# Minibinder interactions with a type III pantothenate kinase

The target is a type III pantothenate kinase from Eubacteriales, an enzyme that catalyzes the first step of coenzyme A biosynthesis.

Target sequence: MILAVDIANTTISIGCIDHKKTYFWERLTTVIGKPNLEYAIALKSILEIYHINPSDIQGAMICSVVPPLNRTIAEAIRKITGVRSHFVGAGIKTGLNIRMDNPRAVGSDMIVNTVGSLEEHKPPIVIVDMGTATTISVVDKNSNFIGGCILPGLRLSLDALTNGTAQLPKISLETPRRAIGRNTVESMQSGIIYGHASMIDGMLSRVMAELDFSDEASIVATGGLVKLLLPHMKHRIIYDPTLMLKGLLALYEKNAQ

Starting binder, 63 residues: FETFDLDDPEEFREAKEALKNDPEQLRKFAKEYGGDPDDPEFIDRLLDYFKENGIPVTLPPPR

The site centers on the target loop from His86 to Lys93, with Ile98 and the helical residues Pro67, Asn70, Arg71, Pro103, Arg104 and Asn255 nearby. All structures and outcomes come from comparing computed models, and none is measured. Each variant edits the reference, meaning the best binder so far.

## Contacts along the central target loop

The variant with alanine in place of Gly54 and arginine in place of Ile55, set against the reference, is a weaker predicted binder. These loop residues originally only graze the target, Gly54 at Pro67 and Asn70, and Ile55 at Ala90. The variant has no reliable placement, so contacts cannot explain the loss, although replacing glycine may strain the loop.

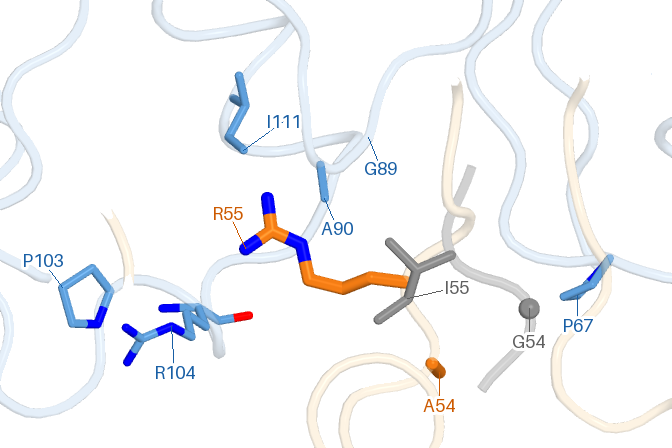
Arginine in place of Ile55 and alanine in place of Gly54 near target Pro67, Ala90 and Arg104, with old side chains gray, new ones orange and target residues blue. Throughout, dashed lines are the polar contacts of just the one model drawn; the text follows the consensus of the predictions, so the two can differ.

Methionine in place of both Phe1 and Phe29 is predicted to stabilize the complex. The N-terminal Met1 still lies against target Met61, His86, Asn255 and Ala256 and adds Tyr252, but loses the backbone hydrogen bond to Asn255. In the second helix, Met29 keeps target Ala90 and releases Gly91, whose backbone now bonds to binder Gln25. Flexible side chains may fit better than rigid rings, though neither edit is isolated. Both are carried forward.

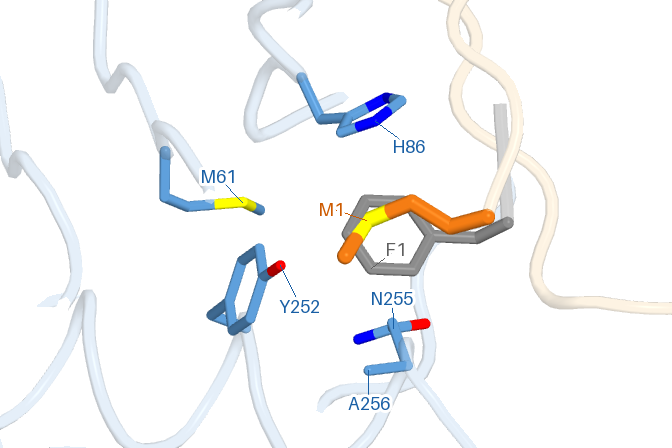
Methionine in place of Phe1 among target Met61, His86, Tyr252, Asn255 and Ala256.

Carrying valine in place of Thr58, the binder is impaired in predicted binding. In the second strand, Thr58 hydrogen-bonds to the backbone of target Phe87. Valine, lacking a hydroxyl, gives up that bond and rests against target Gly89 and Ile92, while binder Met1 loses much of its packing. In this setting, the new nonpolar contact apparently fails to repay those losses.

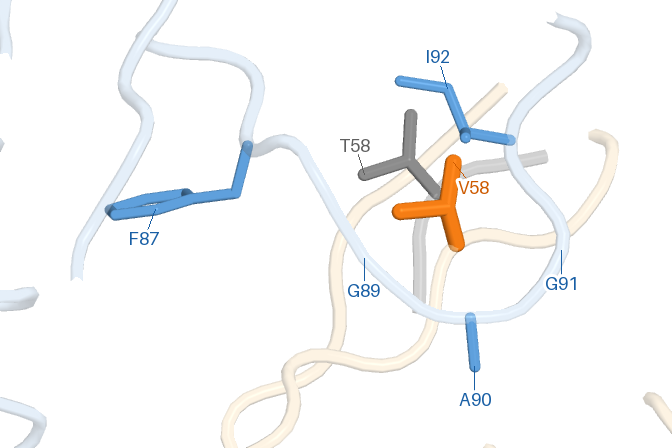
Valine in place of Thr58 beside target Phe87, Gly89, Ala90 and Ile92.

When glutamine in place of Leu59 and glutamate in place of Pro60 are introduced, modelled binding is greatly weakened. In the reference, Leu59 brushes target Gly91 and Pro60 lies against target Lys93. No dependable arrangement emerges for the variant. Losing a hydrophobic strand residue and a rigid proline may loosen this segment.

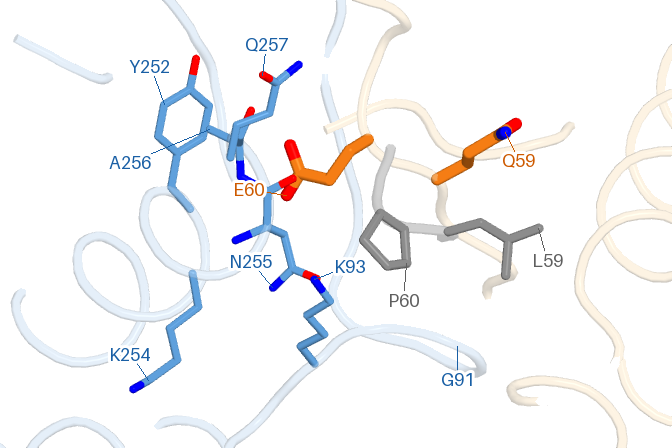
Glutamate in place of Pro60 and glutamine in place of Leu59, laid onto the reference pose near target Gly91 and Lys93.

## The Arg71 face and its neighbors

Following glutamine in place of Asp5 and histidine in place of Glu32, the modelled complex is more stable. Binder loop residue 5 trades its salt bridge with target Arg71 for a hydrogen bond to Asn70, a backbone-mediated bond to Arg71 and packing against both. Binder Glu11 takes over the salt bridge. In the second helix, His32 settles against target Pro103, which glutamate scarcely reached. Both edits enter the reference.

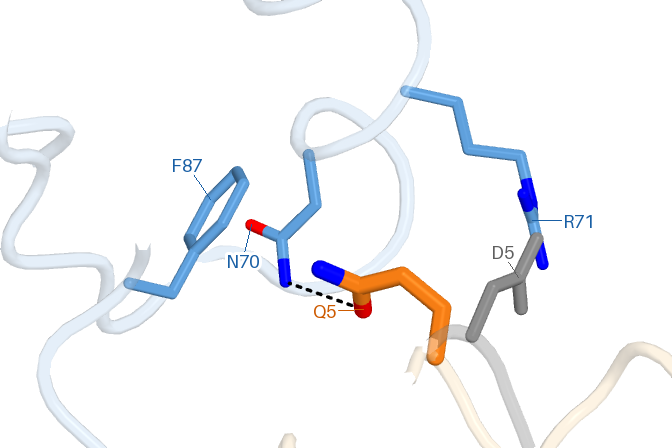
Glutamine in place of Asp5 beside target Asn70, Arg71 and Phe87.

With leucine in place of Gln5 and tryptophan in place of Tyr33, the complex seems more tightly bound in the model. Leu5 gives up the hydrogen bond to target Asn70 but extends its packing to Phe87, suggesting that this spot rewards a nonpolar side chain. Trp33 reproduces tyrosine's contacts with target Ala90 and Arg104. Elsewhere, binder Thr58 loses its bond to the target Phe87 backbone. Both edits are retained.

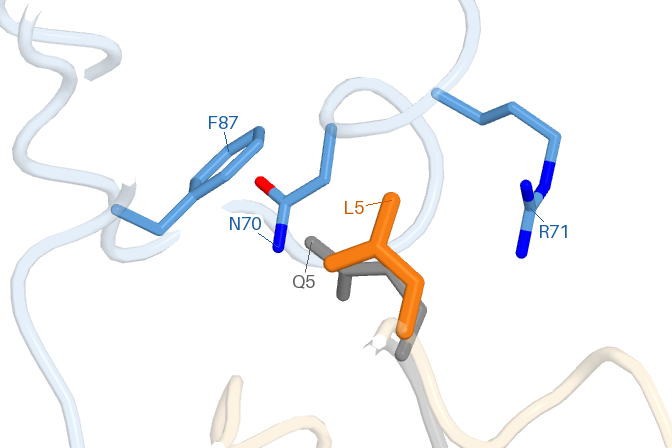
Leucine in place of Gln5 beside target Asn70, Arg71 and Phe87.

The variant with glutamate in place of Asp8 is a weaker predicted binder than the reference. The longer loop side chain turns a marginal contact with target Arg71 into a salt bridge, but binder Leu5 loses its backbone bond to that arginine. Since other binder acids already engage Arg71, another may merely compete with better contacts.

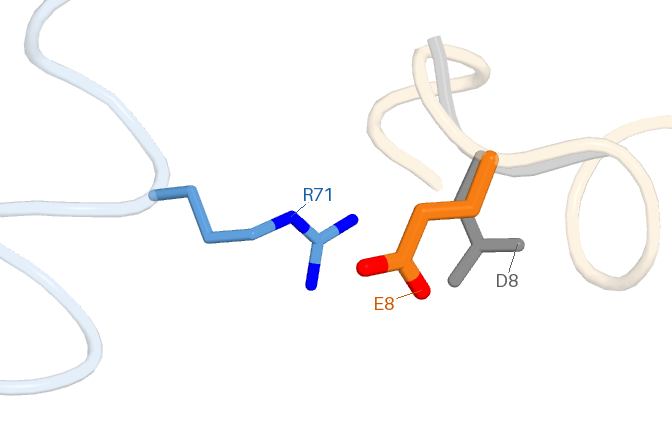
Glutamate in place of Asp8 beside target Arg71.

Alanine in place of Glu2, together with phenylalanine in place of Ile55, strongly destabilizes the predicted complex. Alanine cannot maintain the first strand's salt bridge with target Arg84, and a ring may crowd the space where Ile55 meets target Gly89 and Ala90. The variant's position is uncertain, so either explanation remains possible.

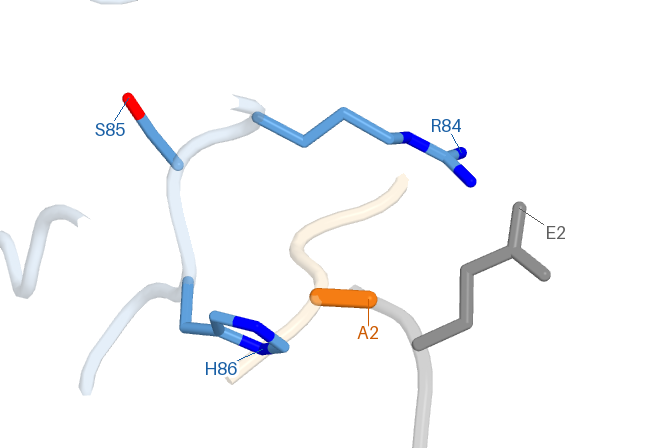
Alanine in place of Glu2, laid onto the reference pose near target Arg84, Ser85 and His86.

## The surface between Ala90 and Arg104

Carrying arginine in place of Phe50 and valine in place of Thr58, the binder is severely impaired in predicted binding. In the reference, Phe50 of the third helix covers target Ala90, while Thr58 bonds to that residue backbone to backbone and touches target Ile92. The variant is not placed with confidence. A positive charge plausibly suits neither the nonpolar alanine nor the nearby target Arg104.

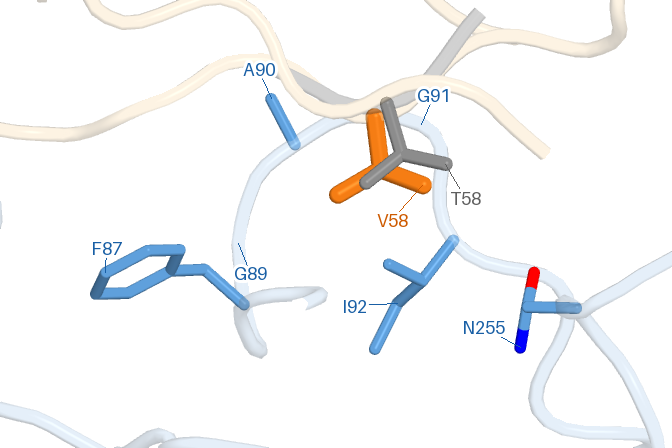
Valine in place of Thr58, laid onto the reference pose near target Phe87, Ala90 and Ile92.

When glutamate in place of His32 and tyrosine in place of Trp33 are introduced, predicted binding is essentially unchanged. Glu32 does not sustain histidine's contacts with target Pro103 and Arg104, whereas Tyr33 preserves those of tryptophan with Ala90 and Arg104. Either aromatic residue appears adequate, and the reference stands.

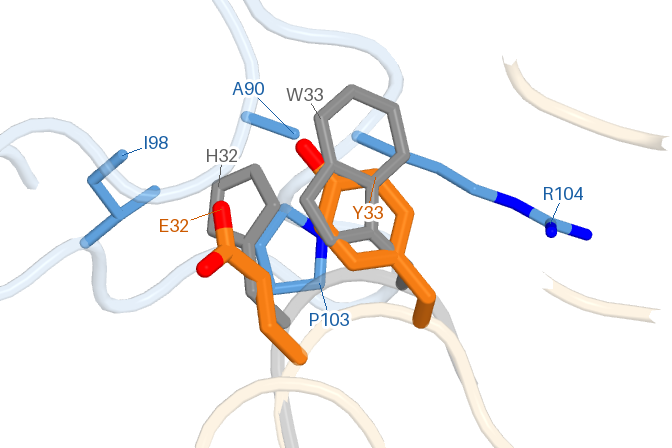
Tyrosine in place of Trp33 and glutamate in place of His32 near target Ala90, Pro103 and Arg104.

Following asparagine in place of Asp7 and isoleucine in place of Tyr49, the modelled complex is less stable. The loop's salt bridge from Asp7 to target Arg71 becomes a hydrogen bond. In the third helix, Tyr49 lies against target Arg104 and hydrogen-bonds to it, but isoleucine makes no lasting contact. Both arginines are thus less engaged, and either edit could be responsible.

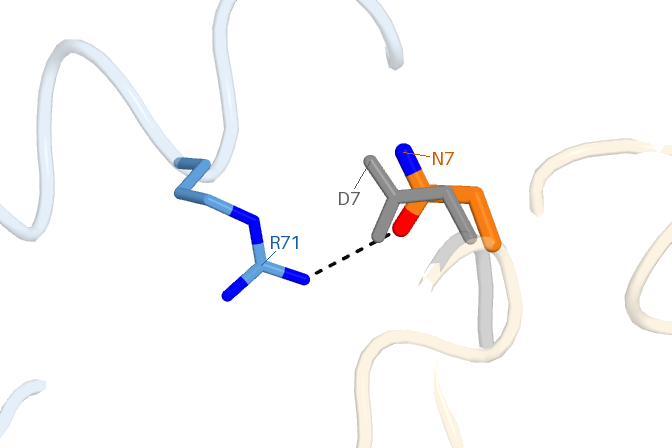
Asparagine in place of Asp7 beside target Arg71.

With glutamate in place of His32 alone, the modelled complex seems just as tightly bound. Glutamate leaves target Pro103 and only skims Arg104, forming no salt bridge. Histidine's packing therefore seems dispensable here, which suggests that position 5 supplied the earlier gains. The reference keeps His32.

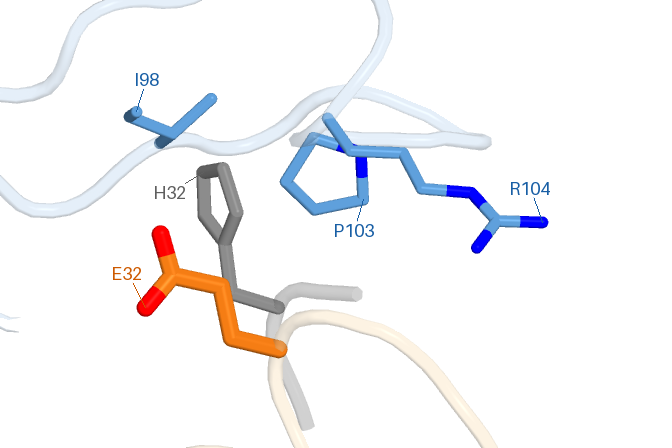
Glutamate in place of His32 near target Ile98, Pro103 and Arg104.

## The N-terminal region and the strands

The variant with tyrosine in place of Glu11 and serine in place of Thr58 is a far weaker predicted binder. Tyrosine removes the charge that links the first helix to target Arg71. Serine lacks the methyl group that may help Thr58 pack against target Ile92. Without a trustworthy model of the complex, these effects cannot be separated.

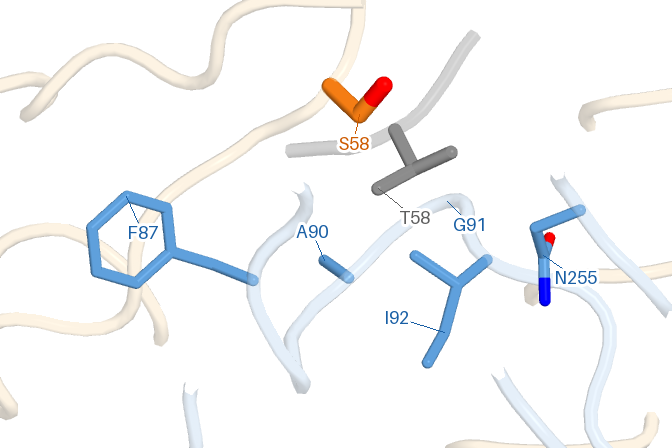
Serine in place of Thr58 near target Phe87, Ala90 and Ile92.

Phenylalanine in place of Met1, combined with glutamate in place of His32, strongly destabilizes the predicted complex. Met1 by now rests against target Lys93 and Asn255, whereas the ring contacts His86, Asn255 and Ala256. Glu32 has no stable partner, and the binder shifts on the target. Because Glu32 alone is neutral, Phe1 is the likely cause, by itself or in this combination.

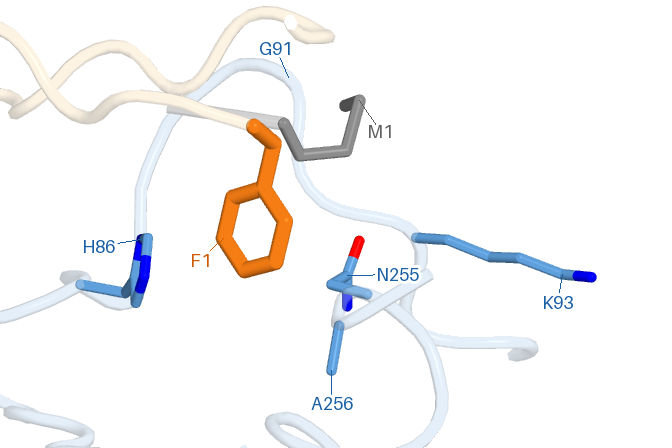
Phenylalanine in place of Met1 near target His86, Lys93, Asn255 and Ala256.

Carrying arginine in place of both Glu2 and Glu11, the binder is greatly impaired in predicted binding. These glutamates form salt bridges with target Arg84 and Arg71, respectively. Reversing their charges probably replaces attraction with repulsion, although no well-defined complex is obtained to confirm it.

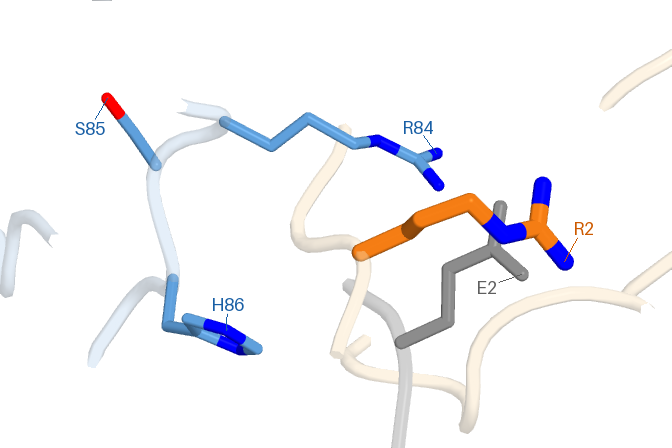
Arginine in place of Glu2, laid onto the reference pose near target Arg84, Ser85 and His86.

When valine in place of Thr58 is introduced into the present reference, predicted binding is improved. Valine keeps the backbone bond with target Ala90 and the contact with Ile92, and adds Gly89. Binder Met1 and His32 gain hydrogen bonds to the target backbone at Asn255 and Pro103, respectively. Unlike in the first test of this edit, Thr58 has already lost its bond to target Phe87, so removing the hydroxyl presumably costs little. Val58 is carried forward.

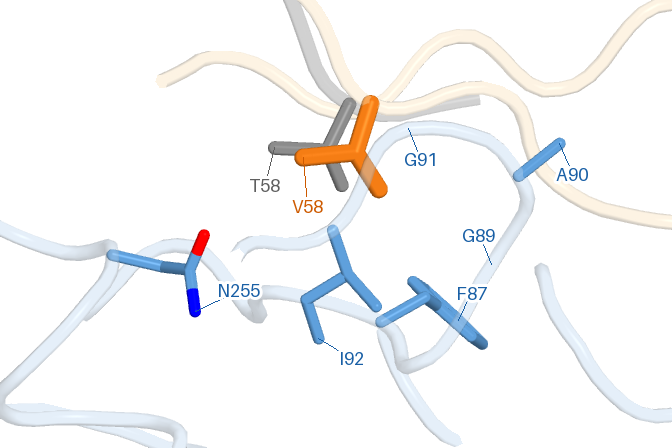
Valine in place of Thr58 beside target Phe87, Gly89, Ala90 and Ile92.

## The binder's third helix

Following arginine in place of Tyr49 and glutamate in place of Phe50, the modelled complex is much less stable. Arg49 replaces tyrosine's hydrogen bond to target Arg104 with a close approach of like charges. Glu50 forms a salt bridge with Arg104 but puts an acid against target Ala90. Binder His32 and Trp33 also lose contacts here, so the new bridge apparently cannot offset the disruption.

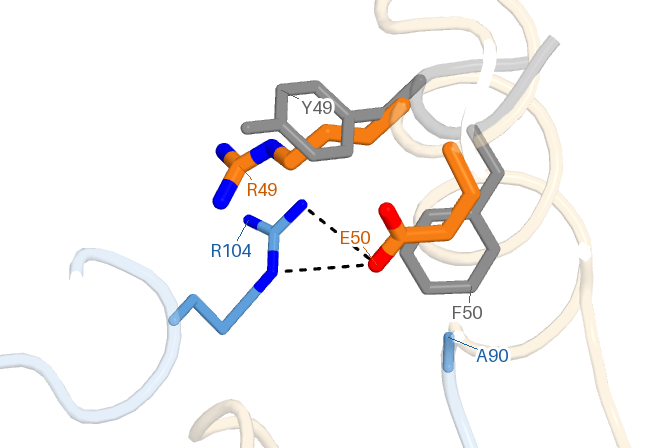
Glutamate in place of Phe50 and arginine in place of Tyr49 near target Ala90 and Arg104.

With leucine in place of Phe50, the complex seems just as tightly bound in the model. Leucine covers target Ala90 as phenylalanine does, and binder Met29 regains contact with target Gly91. Nonpolar bulk appears sufficient without an aromatic ring. The reference keeps Phe50.

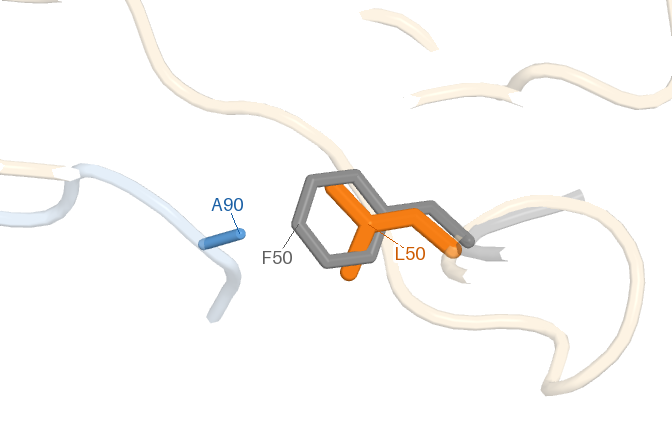
Leucine in place of Phe50 beside target Ala90.

## The complete interface

The best design carries Met1, Leu5, Met29, His32, Trp33 and Val58. Its predicted binding far exceeds that of the starting binder, and its interface is modelled with confidence.

Best design: METFLLDDPEEFREAKEALKNDPEQLRKMAKHWGGDPDDPEFIDRLLDYFKENGIPVVLPPPR

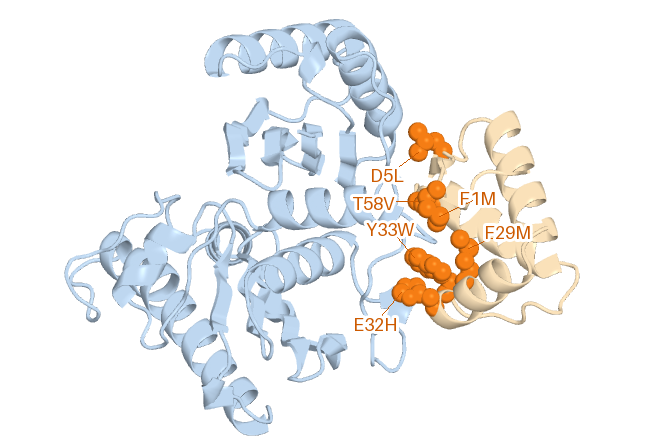
The whole final complex, with the target pale blue, the binder pale orange and side chains that differ from the start as orange spheres.

The predictions favor a binder that hydrogen-bonds to the backbone of the target's central loop through Thr3, Pro56 and residue 58, and covers target Ala90 with nonpolar side chains. Binder position 50 accepts phenylalanine or leucine, and position 33 tryptophan or tyrosine. Leucine suits position 5, against target Arg71 and Phe87, and methionine suits position 1. Valine is favored at 58 where threonine's hydroxyl no longer bonds to the target.

Around this core, the predictions favor keeping binder Asp7 and Glu11 for target Arg71, Glu2 for Arg84 and Tyr49 for Arg104, although the evidence comes from paired edits. Binder position 32 tolerates histidine or glutamate. Changes to avoid include positive charges facing the target's arginines, charged residues over its Ala90, and salt bridges gained at the expense of existing backbone bonds.